Student: How does a binder grip a greasy patch ringed by both positive and negative charges? That is the problem at this site on SynChlorMet cassette protein ScmC, from an Oscillospiraceae bacterium.

The target sequence is: MEHDYLIAGLRVRMDSFGRTLSQAEPYLTETVGQADITITSNPQSLKDRQPHLSLDDCEYLCTGGSFYRQLLDFDGMLLHSSAVVMDGYAYLFSAPCGTGKSTHTNMWRAAFGEAVVMLNDDKPALRKEDDCWYAYGTPWSGKTDQNINMRVPIGGICVLSRGEINEIEPYYGAKAIFSLLDQTVRPKMANVRTRLLELLDDLMLSVPMWKLRCTPTKEAALISQAAMSKEAIKRFGGKQS

The starting minibinder is: MKKELRRMLANIYLEFHGPFTKEHKKKIERLKDALDEDISEEEQEILKKVIRNFRAVLEKAKEKQ

Computed backbone of the complex, before any changes:
Amino acid sequence: MEHDYLIAGLRVRMDSFGRTLSQAEPYLTETVGQADITITSNPQSLKDRQPHLSLDDCEYLCTGGSFYRQLLDFDGMLLHSSAVVMDGYAYLFSAPCGTGKSTHTNMWRAAFGEAVVMLNDDKPALRKEDDCWYAYGTPWSGKTDQNINMRVPIGGICVLSRGEINEIEPYYGAKAIFSLLDQTVRPKMANVRTRLLELLDDLMLSVPMWKLRCTPTKEAALISQAAMSKEAIKRFGGKQS
Amino acid sequence: MKKELRRMLANIYLEFHGPFTKEHKKKIERLKDALDEDISEEEQEILKKVIRNFRAVLEKAKEKQ
């Protein structure tokens, strides 16, 4: 079924039927005019190539891929991450698959309770608007379907790794950039790759970035929250307050 | 110059998305380390040539597939 949605501040026209249709419901908007992004996908084609996946999962992957590829045209990008909101800022936690992004953000929720809201647990959209980087909830929120239809200024981005102790430090330079490249789209066209890299450079200059070695504990959440929120308030607190 | 070099390596990384060998991964890590060091303009010119040569190595490896 084809509907119009307002996703990441963009009018998206999308034909969907299963998981994506359900997860996109909070983003429904009135069908008018021309869409910014049109999503047509063939999930059966992916199902034929990867029969282990359900058709619903194929739809989720195909529609998400289409959206995030086109988002680059609107000063936005994917960061595969678990994103939480606390005190008016979004905090994004990214890592290789199986490293525990959602485990860490669940520890924020366990440690800080109702002060923490899950913005998006899989594929938040990041957009630069009016010289500020925002994170958005989107329909592409993983199997938990944990997202909220809202826009929040980004306070920090953290790359996770497992360790025996909890420690956090600022993370910058080529190593930091390459960590994020593993967690976003891989454009085939050279001009689109240039656009992605320009956005990523701007993001890294605008938003504090962190490396956290962590255990799956509340103590890790206390450490990341303290460091990341202090810097976010220092850099952006005059603008928000 | 370092921003240009970082983008050269990042573009290689994005373009060559087949599995890198252990040798290629090790080279990528060494290049990342070099980009994060405080290097002279002369050293940056040398690094530029190393990155270009690495691209050529990857292109030849892709042709054999």

Tutor: Every structure and binding outcome here is computed, and none is measured. The binder's residues run to 65, so higher numbers belong to the target. Binder helix 1 lays L9, A10, Y13 and L14 across the patch of F178, L181 and L197, with polar neighbours reaching the charged rim. Helix 2 meets A174 and K175. Each candidate is compared with the incumbent, the best design so far.

Student: Does R6I/Y13W/D36I improve recognition of the target?

Tutor: No, predicted recognition worsens sharply, and no reliable pose emerges. In the incumbent, R6 pairs with D201, Y13 hydrogen-bonds to D182, and D36 to the backbone of A174 and K175. Losing those polar groups may be costly, but no single substitution can be blamed.

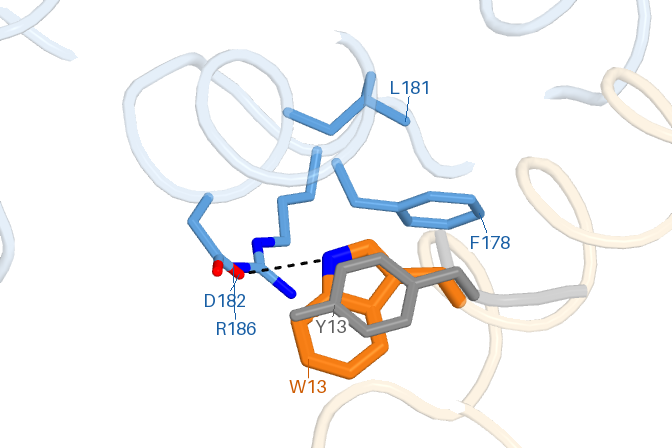
Y13W is shown near F178, L181 and D182, with the old side chain gray, the new one orange and target residues blue. The close-ups each come from a single predicted structure, whose polar contacts are dashed; the text goes by what most predictions agree on, which may be fewer bonds.

Student: Is A10G/Y13E/L14Y an upgrade or a downgrade?

Tutor: A large predicted downgrade, with no dependable placement. All three original residues rest on the hydrophobic patch. Glycine may loosen the helix, glutamate may repel D182, and tyrosine may crowd the space that L14 fills.

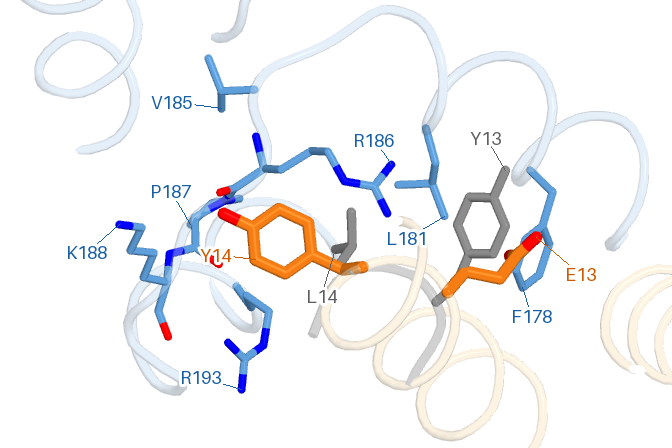
Y13E and L14Y are laid onto the earlier pose, near target F178, L181 and R193.

Student: Is binding worse or better with Y13R?

Tutor: Far worse in the prediction, and the pose becomes uncertain. This isolates Y13, whose ring lies against F178 and L181 while it hydrogen-bonds to D182. Arginine could in principle pair with that aspartate, so the result suggests that opposite charge cannot replace the tyrosine's fit.

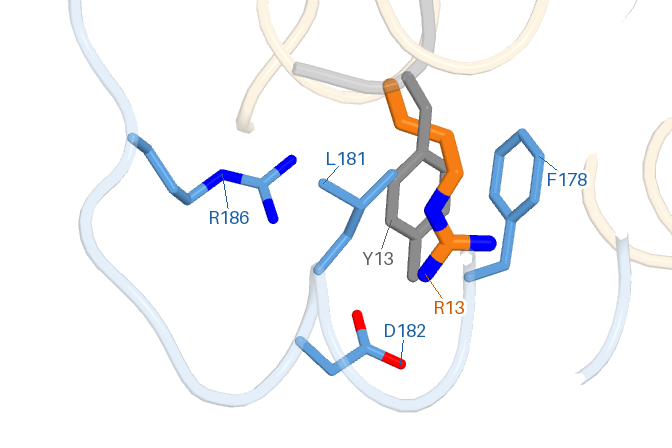
Y13R is laid onto the earlier pose beside target F178, L181 and D182.

Student: How does L9V/A10I/Y13R stack up against the incumbent?

Tutor: Far behind, as computed, with no trustworthy pose. Y13R is damaging enough alone, so we learn little about shortening L9 beside F178 or enlarging A10 against F178 and L197.

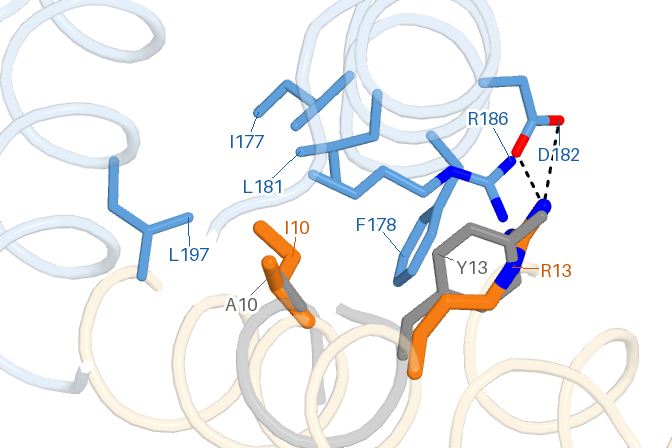
Y13R and A10I appear with target F178, D182 and L197.

Student: Does R6Q/H17S make this a weaker binder?

Tutor: No, predicted binding is about unchanged, and the starting design stays. Q6 still touches A174 and I177 but gives up the D201 salt bridge, while S17 only grazes R186, where histidine rests against it. Neither lost interaction seems essential.

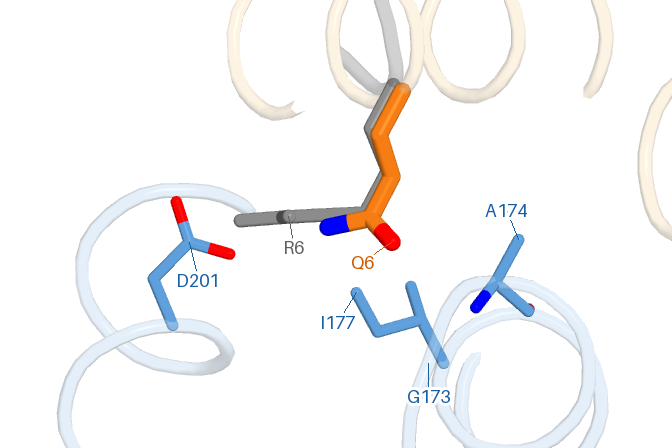
R6Q is drawn with target A174, I177 and D201.

Student: What is the verdict on K32V: tighter, looser or the same?

Tutor: Tighter, by prediction, so this becomes the incumbent. Valine keeps lysine's contacts with K175 and F178 and adds A174. A compact nonpolar group probably suits this spot better than a positive charge beside K175. That target lysine also switches its salt bridge from binder D33 to D36.

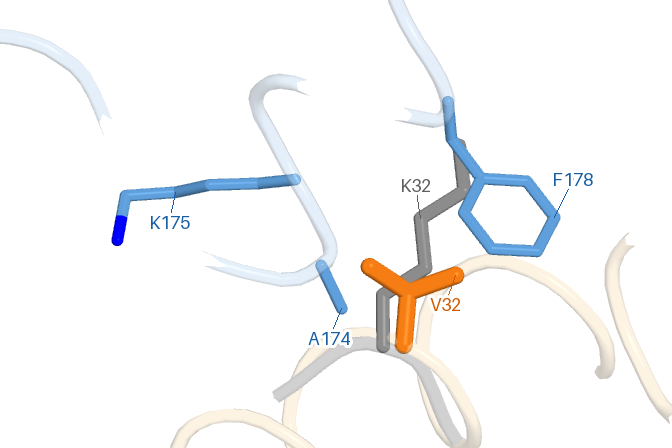
K32V sits among target A174, K175 and F178.

Student: Does R6K/L14V confer improved recognition?

Tutor: No, modelled recognition is much poorer. K6 keeps A174 but loses I177 and the D201 salt bridge. V14 leaves L181 and L197, touching R186 and R193. Since the bridge seems dispensable in R6Q/H17S, reduced hydrophobic packing is the likelier cause, though both substitutions share in that.

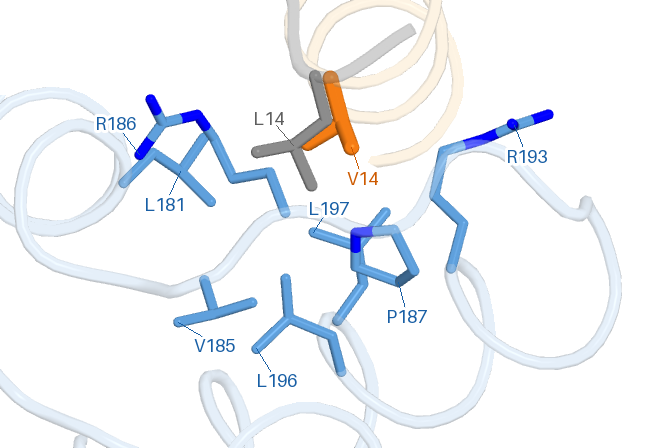
L14V is shown with target L181, R186, R193 and L197.

Student: Would K3S/L9Y/Y13H be an upgrade or a downgrade?

Tutor: A steep downgrade is predicted, without a credible pose. K3 only brushes D201, whereas L9 and Y13 both lie on F178. Disturbing that pair is the more plausible cause, with a bulkier ring at 9 and a smaller, more polar one at 13.

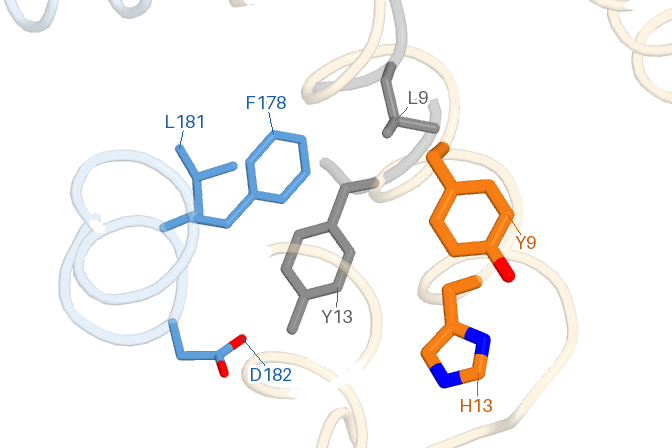
Y13H and L9Y are laid onto the earlier pose by target F178, L181 and D182.

Student: With R7H/N11Q, is binding worse or better?

Tutor: Better, as predicted from the structure, and both substitutions carry forward. H7 trades arginine's salt bridges to E198 and D201 for packing against L197 and a hydrogen bond to D201. Q11 keeps asparagine's bond to R193 and adds bonds to T194 and the A190 backbone, presumably through its longer reach. Either substitution could supply the gain.

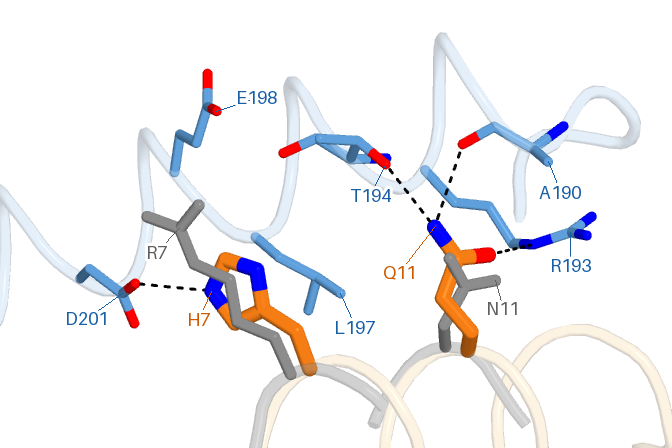
N11Q and R7H face target A190, R193, T194, L197 and D201.

Student: Where does L9Y/K60R/K62A stand against the incumbent?

Tutor: Far behind on predicted binding. Y9 touches F178 just as leucine does, and positions 60 and 62, on helix 3, have no lasting target contact. Binder H17 loses its hydrogen bond to R186, but the contacts do not really explain so large a drop.

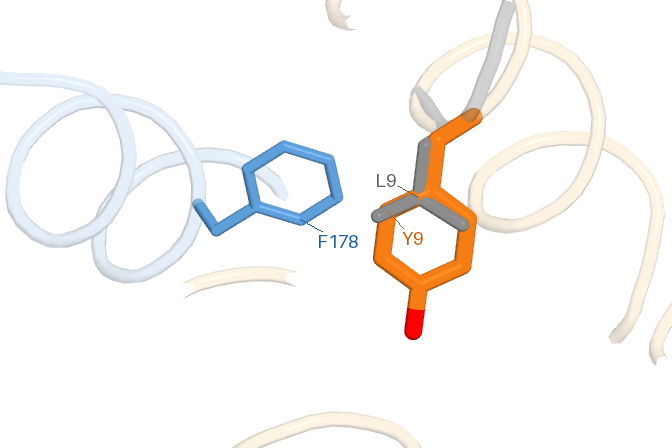
L9Y is drawn beside target F178.

Student: Does R6M/G18P/I28H weaken binding?

Tutor: No, computed binding is much the same, so the incumbent stays. M6 exchanges the D201 salt bridge for contact with F178, which H28 also newly reaches. In the loop, P18 skims R186, and H17 now bonds to that arginine through backbone. The gains and losses may cancel.

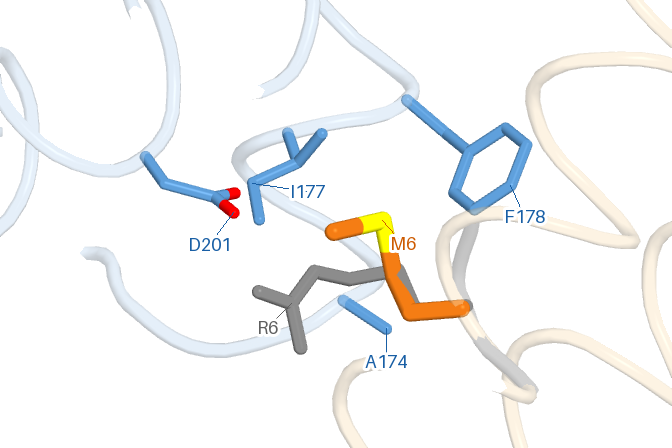
R6M appears with target A174, I177, F178 and D201.

Student: Tighter, looser or the same for H17G/G18P/D33A?

Tutor: Tighter in the prediction, and all three are kept. The histidine's side-chain contacts with R186 give way to backbone hydrogen bonds from G17 and P18, with proline also resting against R186. Position 33 has no steady target contact before or after, while binder K3 gains a salt bridge to E198. Glycine may let the loop settle where proline can hold it, but no substitution is isolated.

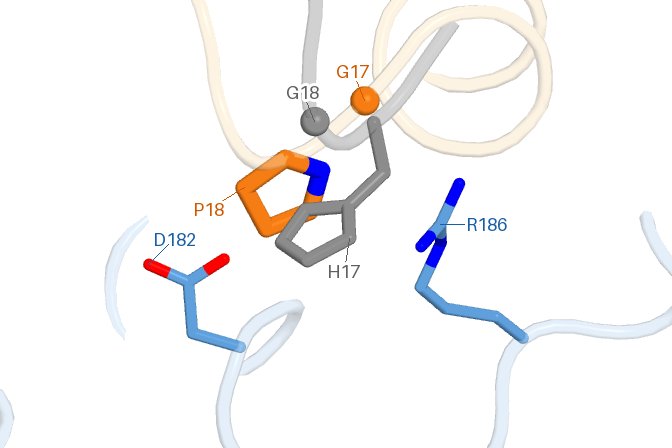
H17G and G18P are shown near target D182 and R186.

Student: Is the target better recognized with Q11Y/L14K/F16L?

Tutor: No, recognition is expected to fall greatly, and the placement is unreliable. Tyrosine replaces the amide that bonds to A190, R193 and T194, and lysine puts positive charge where leucine meets L181 and R193. Either could hurt; F16 has only a glancing contact with R186 to lose.

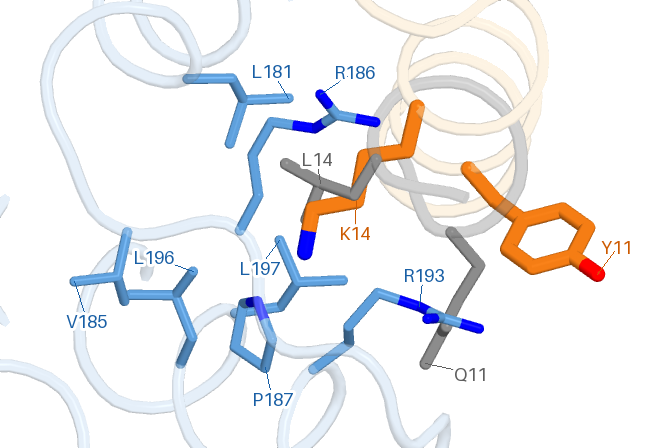
L14K and Q11Y are laid onto the earlier pose near target L181, R193 and L197.

Student: Is K3E/V32Y an upgrade or a downgrade?

Tutor: A major downgrade, as modelled. E3 loses the E198 salt bridge and sits near the like-charged D201. Y32 contacts I177 in place of K175, while binder R6 loses A174, I177 and D201. Charge repulsion and crowding by the larger ring are both plausible.

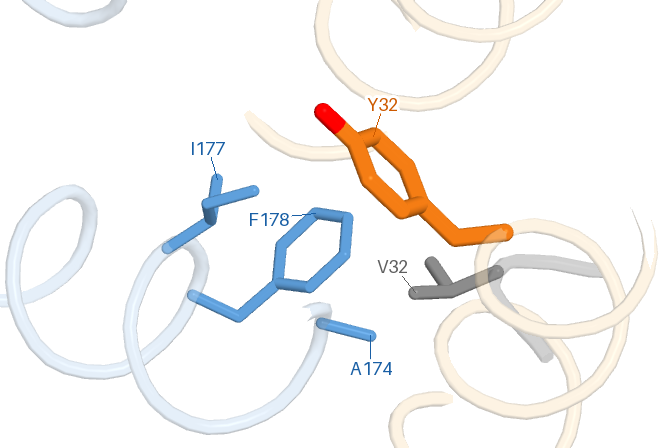
V32Y is shown by target A174, I177 and F178, with the old binder laid onto the new pose.

Student: Does binding come out worse or better with L14Y/D36M?

Tutor: Much worse by prediction, with no settled pose. Methionine cannot reproduce D36's hydrogen bonds to the target backbone or its K175 salt bridge. Tyrosine may be too large for leucine's place against L181 and R193, though it is not tested alone.

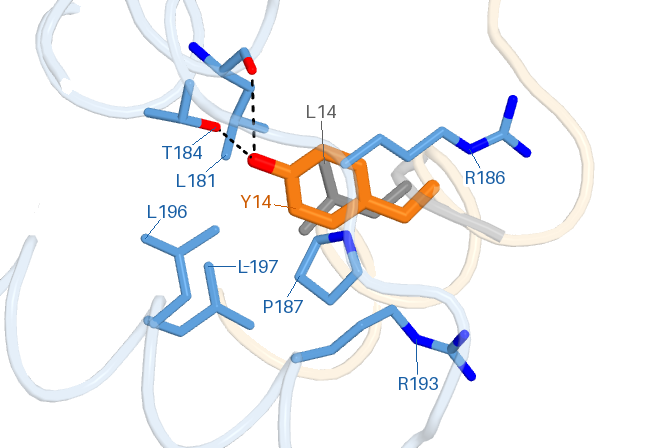
L14Y is drawn among target L181, R186, R193 and L197.

Student: How does E15D compare with the incumbent?

Tutor: Roughly level in predicted binding, and it is not adopted. The shorter acid keeps both the packing and the salt bridge with R193, so charge may matter more than length here. Binder P18 stops resting on R186, at no evident cost.

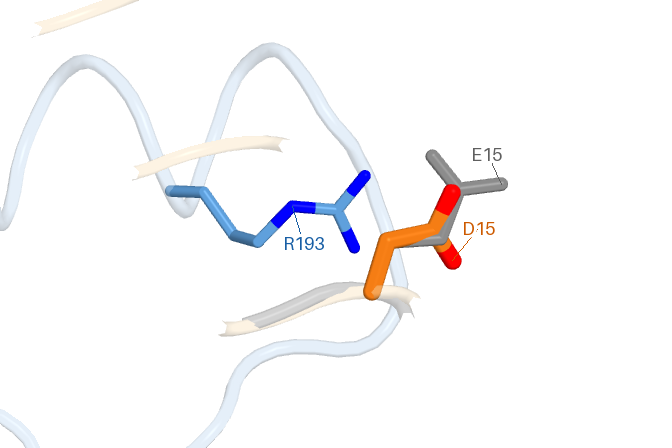
E15D faces target R193.

Student: Does L14I make the binder weaker?

Tutor: No, expected binding is about the same, and leucine stays. Isoleucine keeps the backbone bond to R186 and the R193 contact, and leans on R186 instead of L181. An aliphatic group of equal size apparently suffices, even without touching L181.

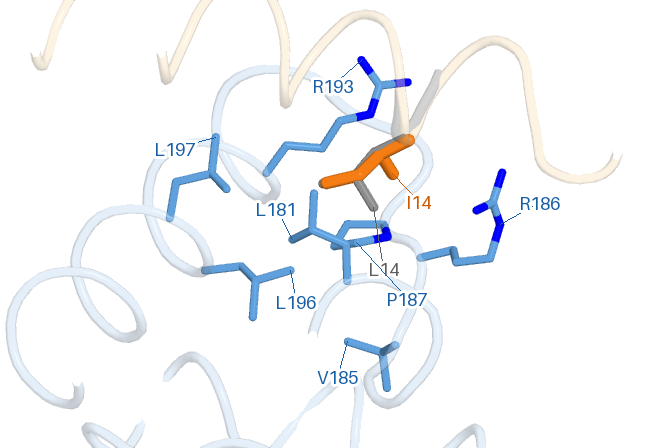
L14I appears with target L181, R186 and R193.

Student: Which design is best overall?

Tutor: The one carrying R7H/N11Q/H17G/G18P/K32V/D33A, which is predicted to bind far better than the start, in a confidently modelled pose.

Its sequence is: MKKELRHMLAQIYLEFGPPFTKEHKKKIERLVAALDEDISEEEQEILKKVIRNFRAVLEKAKEKQ

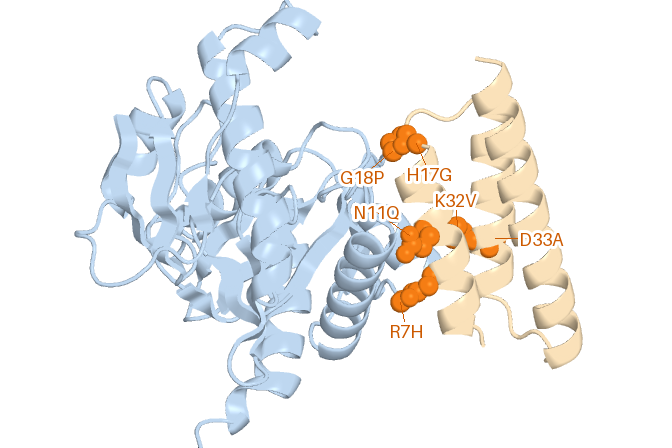
The whole final complex shows the target in pale blue, the binder in pale orange and side chains that differ from the start as orange spheres.

Student: So what does this target want from a binder?

Tutor: The predictions favor a nonpolar face over F178, L181 and L197: tyrosine at 13, also bonding to D182, and leucine or isoleucine at 14, supported by L9 and A10. On helix 2, they favor compact valine at 32 and retain D36 against the target backbone. At the rim, they favor H7 with Q11, and a G17 and P18 loop against R186. Either acid serves at 15, and position 6 can do without its salt bridge.

They disfavor arginine at 13. With less certainty, because the substitutions come in groups, they also disfavor tyrosine at 9 or 32, a smaller, aromatic or charged residue at 14, a hydrophobic one at 36, and an acid at 3 near the target's E198 and D201.